Client: Which surface of the target does the binder cover? The target is a CHY-type domain-containing protein from Debaryomycetaceae, possibly just one domain of it.

Target sequence: MSDSPKIISTQQVISPDLTLKGQLVDKHSRCIHYHTTIDIIALKYKCCQTYYPCFQCHQELTNHKVEKYNLTDLESIKVVLCGECYNELLFDEYKNNQMKCVYCHHEFNPGCSLHYDLYFDI

Starting binder, a 64-residue minibinder: GPYSAAEIEAMFREHIEIYREVADDPELMAESDRANELAQEAGPDAFFPEILRLDRELLRRARQ

Modelled complex:
């Protein structure tokens, strides 16, 4: 018997300047597509300047083409949201801390590294 | 707006601390969602004062 999570919302306004969109199943950036304990990040898409938990969430909830931040953008624009502590991270902060949040130390799913080309122009 | 960047940051930090404390309790999560909706209706300049007022009340009831 499968006990699939339910979508609780498609938008979470954390503050006026920080909104997460997706097929959300909790308040920690878990979505219907990825919802293990370590699936807790969201990624910012350049095309809409909005955080989504995964590529599929972005594709399902938008009708525009994906536009990705490039290496120069990633030097100064925060593009990862930690769903545990709600701090925004630079790509290097996300990538270079052994797959743990630099602020709250919650573990991140290392599997996202296999799909960086879906999110960023690198 | 009516608040400095430092004040906004402090209010954001307090809101997030309470948000994390209640996020895994279904009843408190539902109350937190309602509080968020009310604070959004107050507008961007009033969001943090309003959400903190509601957050603090929610937390007080939860700790009884």
């Amino acid at each position: 018997m499968s006990d699939s999570p339910k979508i609780i919302s498609t938008q979470q306004v954390i503050s006026p300047d920080l909104t997460l969109k997706g097929q959300l199943v909790d308040k920690h950036s878990r979505c219907i597509h990825y919802h293990t304990t370590i699936d807790i990040i969201a990624l910012k898409y350049k095309c809409c300047q909005t955080y989504y938990p995964c590529f599929q969430c972005h594709q399902e909830l938008t009708n525009h083409k994906v536009e990705k931040y490039n290496l120069t953008d990633l030097e100064s624009i925060k593009v990862v949201l930690c769903g545990e502590c709600y701090n925004e991270l630079l790509f290097d902060e996300y990538k270079n801390n052994q797959m743990k949040c630099v602020y709250c130390h919650h573990e991140f799913n290392p599997g996202c590294s296999l799909h960086y080309d879906l999110y960023f122009d690198i | 707006g009516p608040y400095s960047a430092a004040e906004i940051e402090a209010m954001f930090r307090e809101h997030i601390e309470i948000y994390r404390e209640v996020a895994d309790d279904p009843e408190l999560m539902a109350e937190s969602d309602r509080a968020n909706e009310l604070a959004q209706e107050a507008g961007p300049d009033a969001f943090f004062p309003e959400i903190l007022r509601l957050d603090r009340e929610l937390l007080r009831r939860a700790r009884q």

Consultant: The site takes in the target's strand residues Gln12 to Ser15, Leu18, Tyr86 and Glu88, and its loop residues Pro16, Asp17, Lys27, His28, Glu84, Cys85 and Cys104. Every structure and effect we discuss is a computer prediction, not a measurement.

Client: The first trial gives the binder valine in place of Ala23, on helix 1, and tyrosine in place of Phe48, on helix 3. The start has no reliable pose, so their contacts are unknown. Should I expect binding to change?

Consultant: Yes, predicted binding improves greatly, and this becomes the current lead. Val23 rests against target Lys27, and Tyr48 against target Pro16. Added packing may anchor the binder, though neither edit can be credited alone.

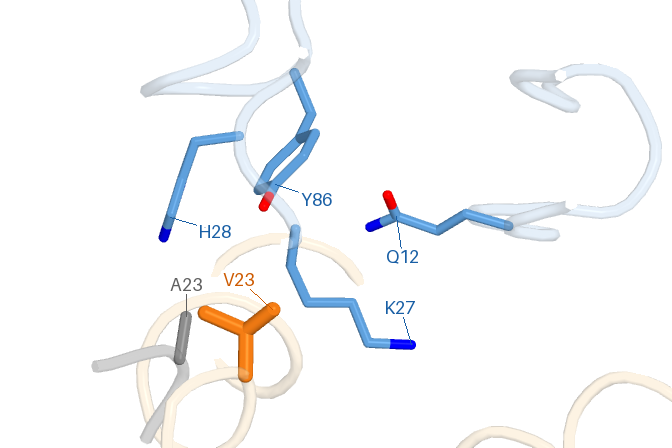
Valine in place of Ala23 near target Lys27 and Tyr86, with the old side chain gray, the new one orange and target residues blue. Throughout, dashed lines are the polar contacts of just the one model drawn; the discussion ignores those that don't recur across predictions.

Client: Next come arginine in place of Ile16 and leucine in place of Tyr19, both on helix 1. Both old residues touch target Tyr86; Tyr19 also touches its Ile14 and hydrogen-bonds to its Gln12. True or false: predicted binding is weaker than the current lead's.

Consultant: True, far weaker, and no dependable pose remains. Adding charge and removing a ring probably disrupts a largely hydrophobic patch.

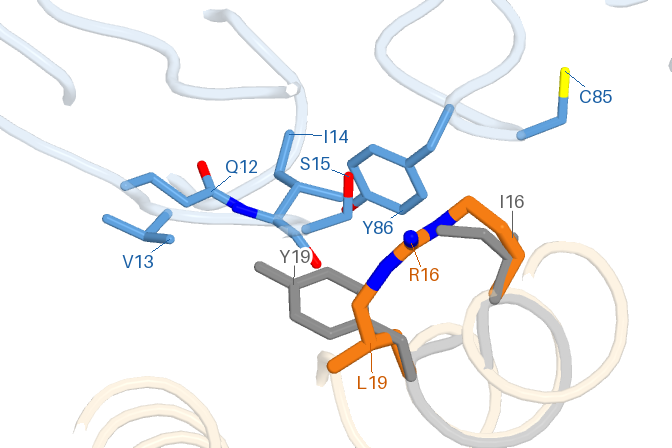
Arginine for Ile16 and leucine for Tyr19, laid onto the earlier pose near target Ile14 and Tyr86.

Client: Take phenylalanine in place of Tyr19, the partner of target Gln12, with asparagine in place of Tyr48, which lies on target Pro16. Which way does predicted binding move?

Consultant: Steeply downward, with no trustworthy pose. Position 19 loses its hydroxyl and position 48 its ring; either could be responsible.

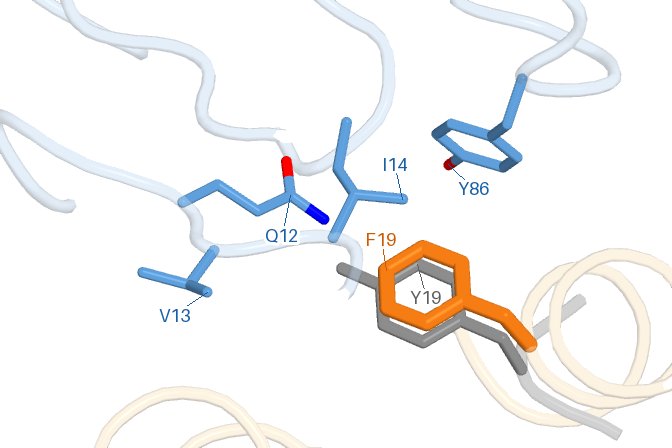
Phenylalanine in place of Tyr19, near target Gln12, Ile14 and Tyr86.

Client: What about phenylalanine in place of Arg20 and threonine in place of Val23? On helix 1, Arg20 touches target Cys85 and Tyr86, and Val23 target Lys27. Should I expect binding to stay intact?

Consultant: No, it is predicted to worsen. Phe20 meets target Lys27, His28 and Tyr86, and Thr23 still touches Lys27. Other contacts form, but binder Tyr19 leaves target Tyr86 and binder Asp24 loses its hydrogen bond to target His28. The new ring may displace useful neighbours.

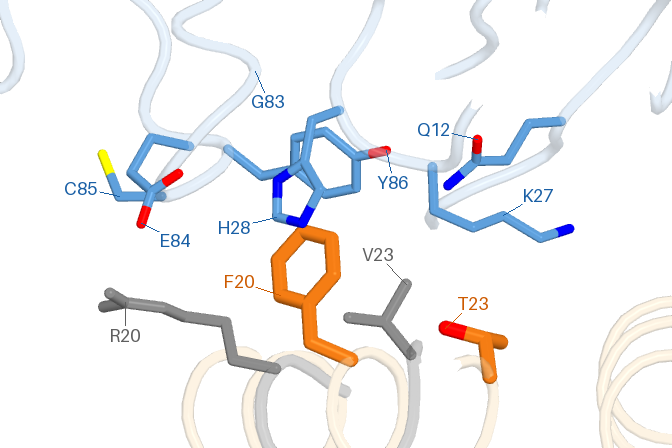
Phenylalanine for Arg20 and threonine for Val23, near target Lys27, His28, Cys85 and Tyr86.

Client: Now valine in place of Tyr19 and methionine in place of Arg20, which both lean on target Tyr86. True or false: modelled binding is looser.

Consultant: True, much looser, with no credible pose. Valine is probably too short to do the tyrosine's job, and methionine's share is unclear.

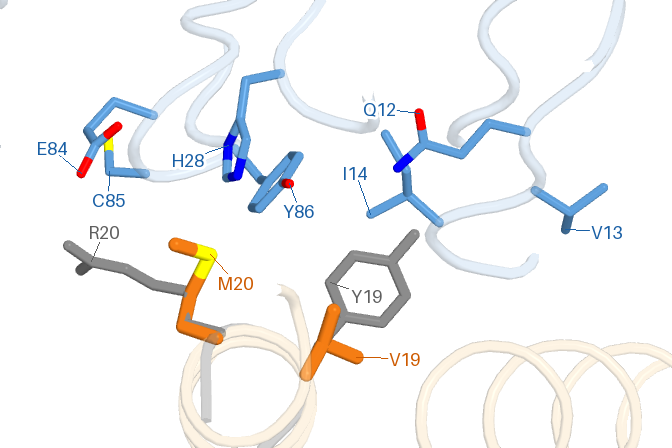
Valine for Tyr19 and methionine for Arg20, laid onto the earlier pose near target Cys85 and Tyr86.

Client: Consider leucine in place of Tyr19 by itself, at the contact with target Gln12, Ile14 and Tyr86. In which direction does predicted binding go?

Consultant: Far downward, and the pose becomes uncertain. This edit alone could account for the earlier result with arginine at 16. Hydrophobic bulk is apparently not enough here.

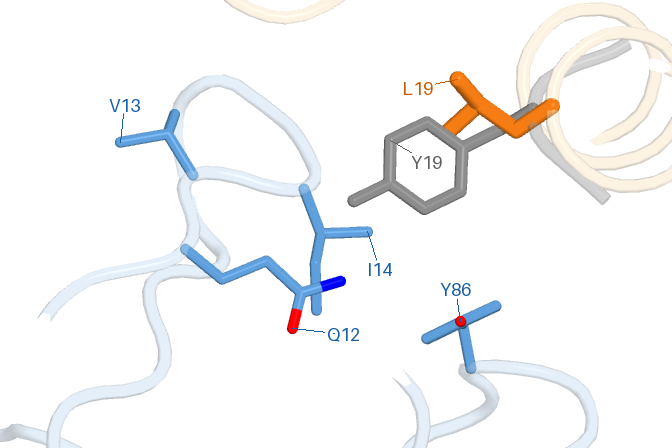
Leucine in place of Tyr19, laid onto the earlier pose near target Gln12, Ile14 and Tyr86.

Client: Helix 2 gets phenylalanine in place of Met29, which touches target Lys27, and glutamine in place of Asn36, which hydrogen-bonds to the backbone of target Val13. Should I expect a change?

Consultant: Yes, predicted binding gets worse. Phe29 still touches Lys27, while Gln36 bonds to the target backbone at Ile14 instead. Binder Tyr48 gains a hydrogen bond to target Asp17, but binder Asp33 loses its salt bridge with Lys27, which may be the greater cost.

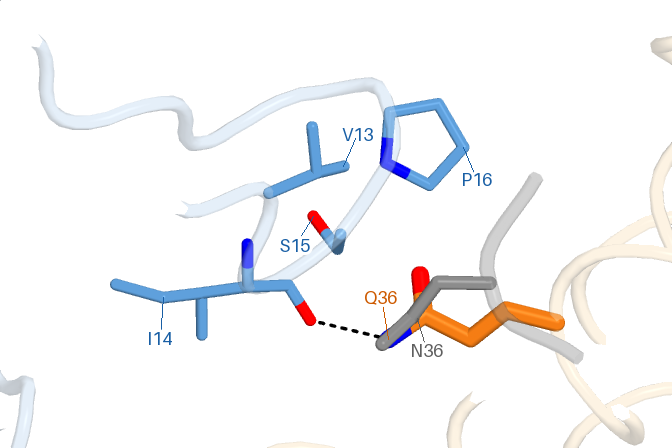
Glutamine in place of Asn36, beside target Val13 to Pro16.

Client: Then asparagine in place of Phe12, which meets target Ser15 from helix 1, and threonine in place of Asp24, the loop residue bonded to target His28. True or false: computed binding weakens.

Consultant: True. Asn12 only grazes Ser15, and Thr24 makes no lasting target contact. New packing elsewhere, on target Val13 and Ser15, apparently cannot make up for those losses.

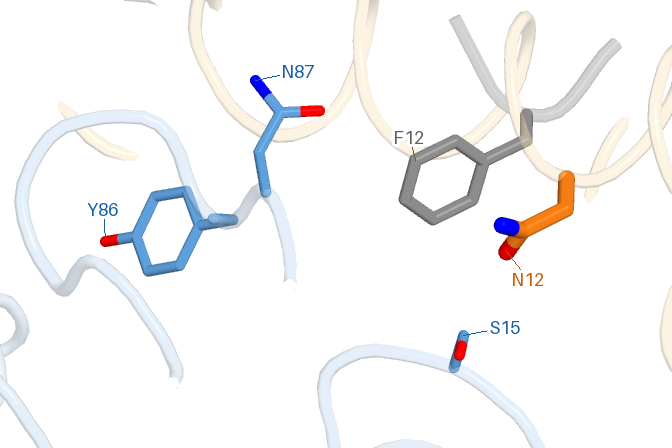
Asparagine in place of Phe12, near target Ser15 and Tyr86.

Client: With only alanine in place of Tyr19, again facing target Gln12, Ile14 and Tyr86, where does predicted binding head?

Consultant: Sharply down, without a settled pose. A methyl group presumably supplies neither the packing nor the hydrogen bond.

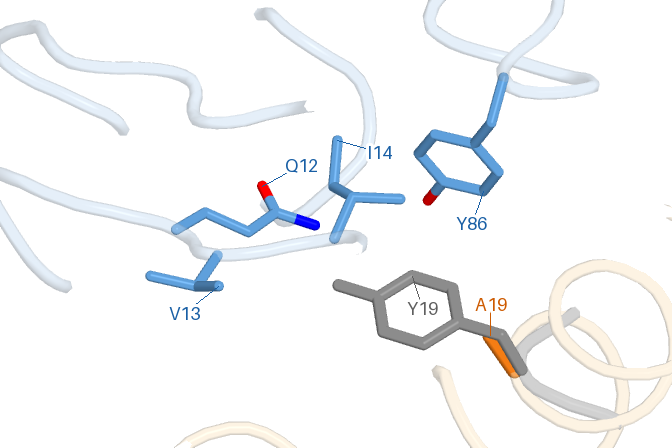
Alanine in place of Tyr19, laid onto the earlier pose near target Gln12, Ile14 and Tyr86.

Client: Suppose we have tyrosine in place of Asp24 and tryptophan in place of Tyr48, the partners of target His28 and Pro16 respectively. Should I expect binding to differ?

Consultant: Yes, it is predicted to be far worse, with no convincing pose. The larger rings may crowd the interface, or the aspartate's hydrogen bond may be missed.

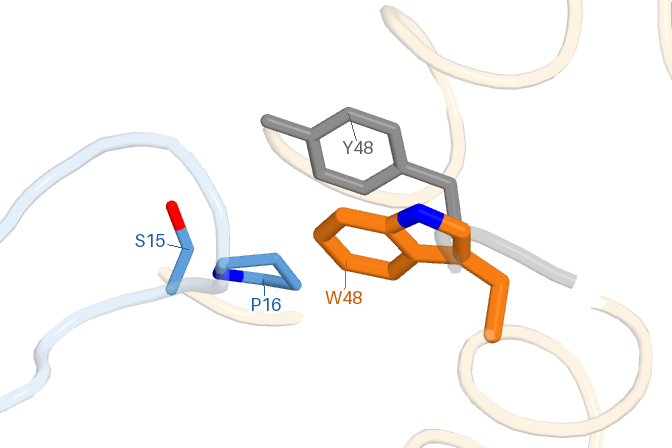
Tryptophan in place of Tyr48, near target Ser15 and Pro16.

Client: Next are tryptophan in place of Tyr19, which spans target Ile14 and Tyr86, and isoleucine in place of Met29, against target Lys27. True or false: predicted binding is less tight.

Consultant: True, by a wide margin, and the placement is unreliable. Tryptophan's size and hydrogen-bond geometry may not suit the spot, although isoleucine could contribute too.

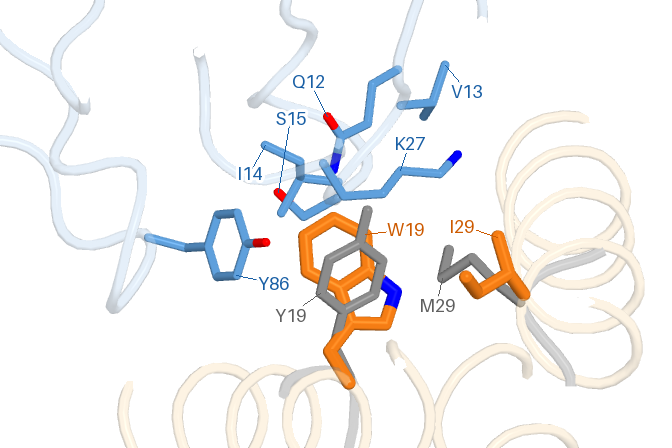
Tryptophan for Tyr19 and isoleucine for Met29, laid onto the earlier pose near target Ile14, Lys27 and Tyr86.

Client: For arginine in place of Phe12, which sits against target Ser15, what is the direction of any predicted change?

Consultant: Strongly upward, making this the current lead. Arg12 forms salt bridges with target Asp17 and Glu88. A long, positive side chain likely reaches acids that phenylalanine or asparagine cannot pair with. Binder Val23 also gains packing on target Tyr86, while binder Asn36 and Tyr48 add hydrogen bonds to the target's Ile14 backbone and Ser15 respectively.

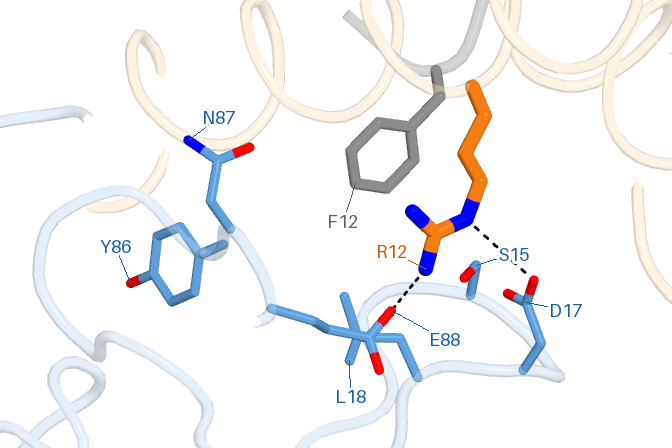
Arginine in place of Phe12, near target Ser15, Asp17 and Glu88.

Client: Now leucine in place of Val23, which touches target Lys27 and Tyr86, and asparagine in place of Tyr48, which hydrogen-bonds to target Ser15 and Asp17. Should I expect binding to hold?

Consultant: No, predicted binding falls a long way, leaving no firm pose. Leucine may be too long, or asparagine too short. Asn48 was also in an earlier variant that fared badly, but never appears alone.

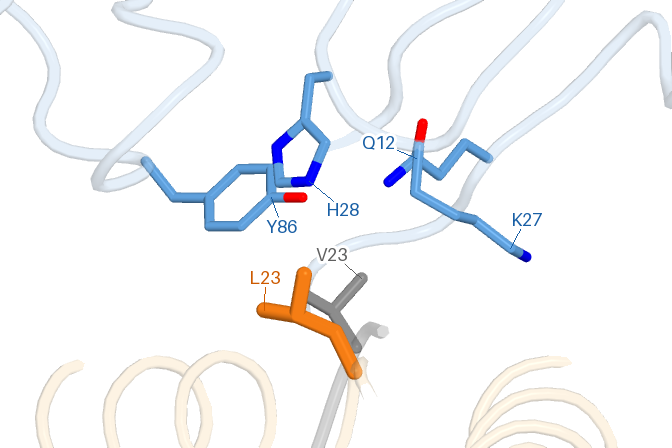
Leucine in place of Val23, near target Lys27 and Tyr86.

Client: Take phenylalanine in place of Asn36, now bonded to the target backbone at Val13 and Ile14, and glutamate in place of Asp55, on helix 3 with no steady target contact. True or false: modelled binding is weaker.

Consultant: False; it is tighter, and this becomes the current lead. Phe36 lies across target Val13, Ser15 and Pro16, although binder Phe47 and Tyr48 let go of Ser15. Glu55 stays out of contact, so the ring's broad packing is the likelier cause, though it isn't isolated.

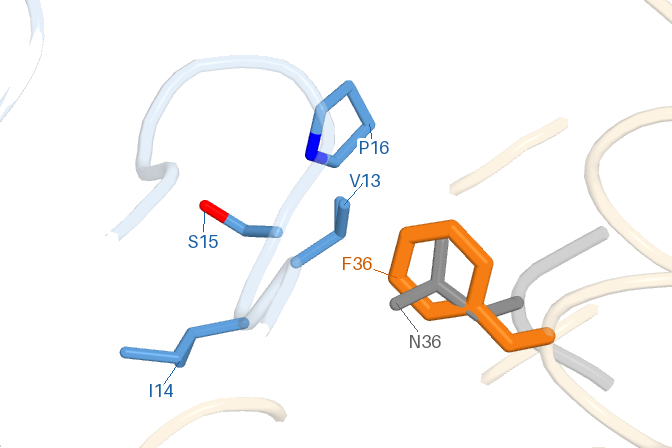
Phenylalanine in place of Asn36, beside target Val13, Ser15 and Pro16.

Client: What of leucine in place of Ala35, on helix 2 without a stable target contact, and asparagine in place of Phe36, which covers target Val13, Ser15 and Pro16? Which way does predicted binding shift?

Consultant: Far downward. Leu35 doesn't engage the target, and Asn36 offers only a hydrogen bond to the Val13 backbone. That fits the ring being valuable, but the drop exceeds the earlier gain, so leucine may also hurt.

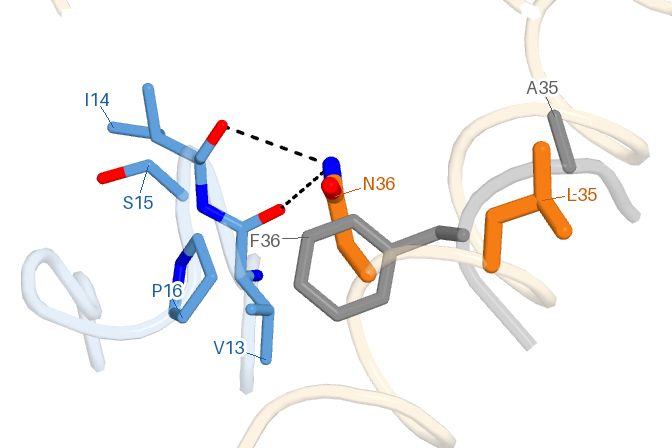
Asparagine for Phe36 and leucine for Ala35, near target Val13 to Pro16.

Client: And asparagine in place of Phe47, which rests on target Pro16 from helix 3? Should I expect any change?

Consultant: Yes, predicted binding is much worse. Asn47 still touches Pro16, and binder Tyr48 gains contacts with target Ser15, Pro16 and Asp17, so the contacts alone don't explain it. Aromatic rings stack well on proline, and this one may also brace the binder's fold.

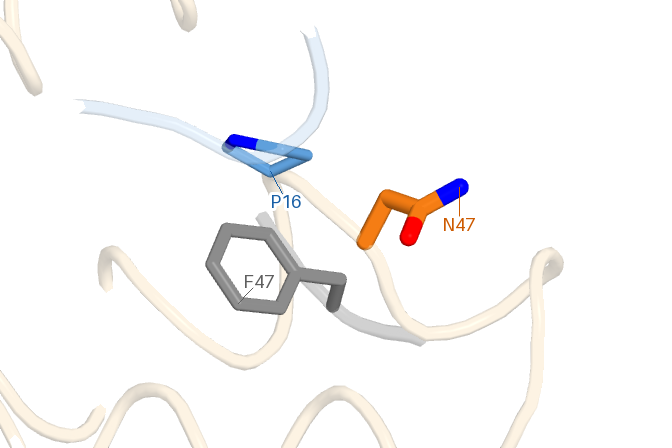
Asparagine in place of Phe47, next to target Pro16.

Client: Which design comes out best overall?

Consultant: The one carrying Arg12, Val23, Tyr48, Phe36 and Glu55. Its predicted binding is far better than the start's, with a confidently modelled interface.

Final sequence: GPYSAAEIEAMRREHIEIYREVVDDPELMAESDRAFELAQEAGPDAFYPEILRLERELLRRARQ

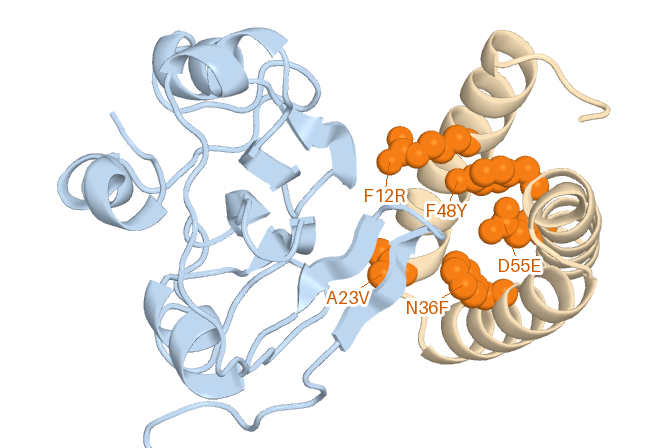
The final complex, target pale blue and binder pale orange, with side chains that differ from the start as orange spheres.

Client: So what does this target want from a binder?

Consultant: The predictions favor a helix 1 built around Tyr19, which packs on target Ile14 and Tyr86 and hydrogen-bonds to its Gln12. Binder Ile16, Arg20 and Val23 add packing around that Tyr86, and binder His15 bonds to the target's Ile14 backbone. They favor arginine at 12 for target Asp17 and Glu88, aspartate at 24 for target His28, and phenylalanines at 36 and 47 over target Pro16. Tyr48 seems worth keeping, though it has no steady contact in the final model.

They argue against replacing Tyr19 or putting asparagine at 47. Larger side chains at 23, 24 or 48, a ring at 20 and asparagine at 48 also look unfavorable, but that evidence comes only from paired edits.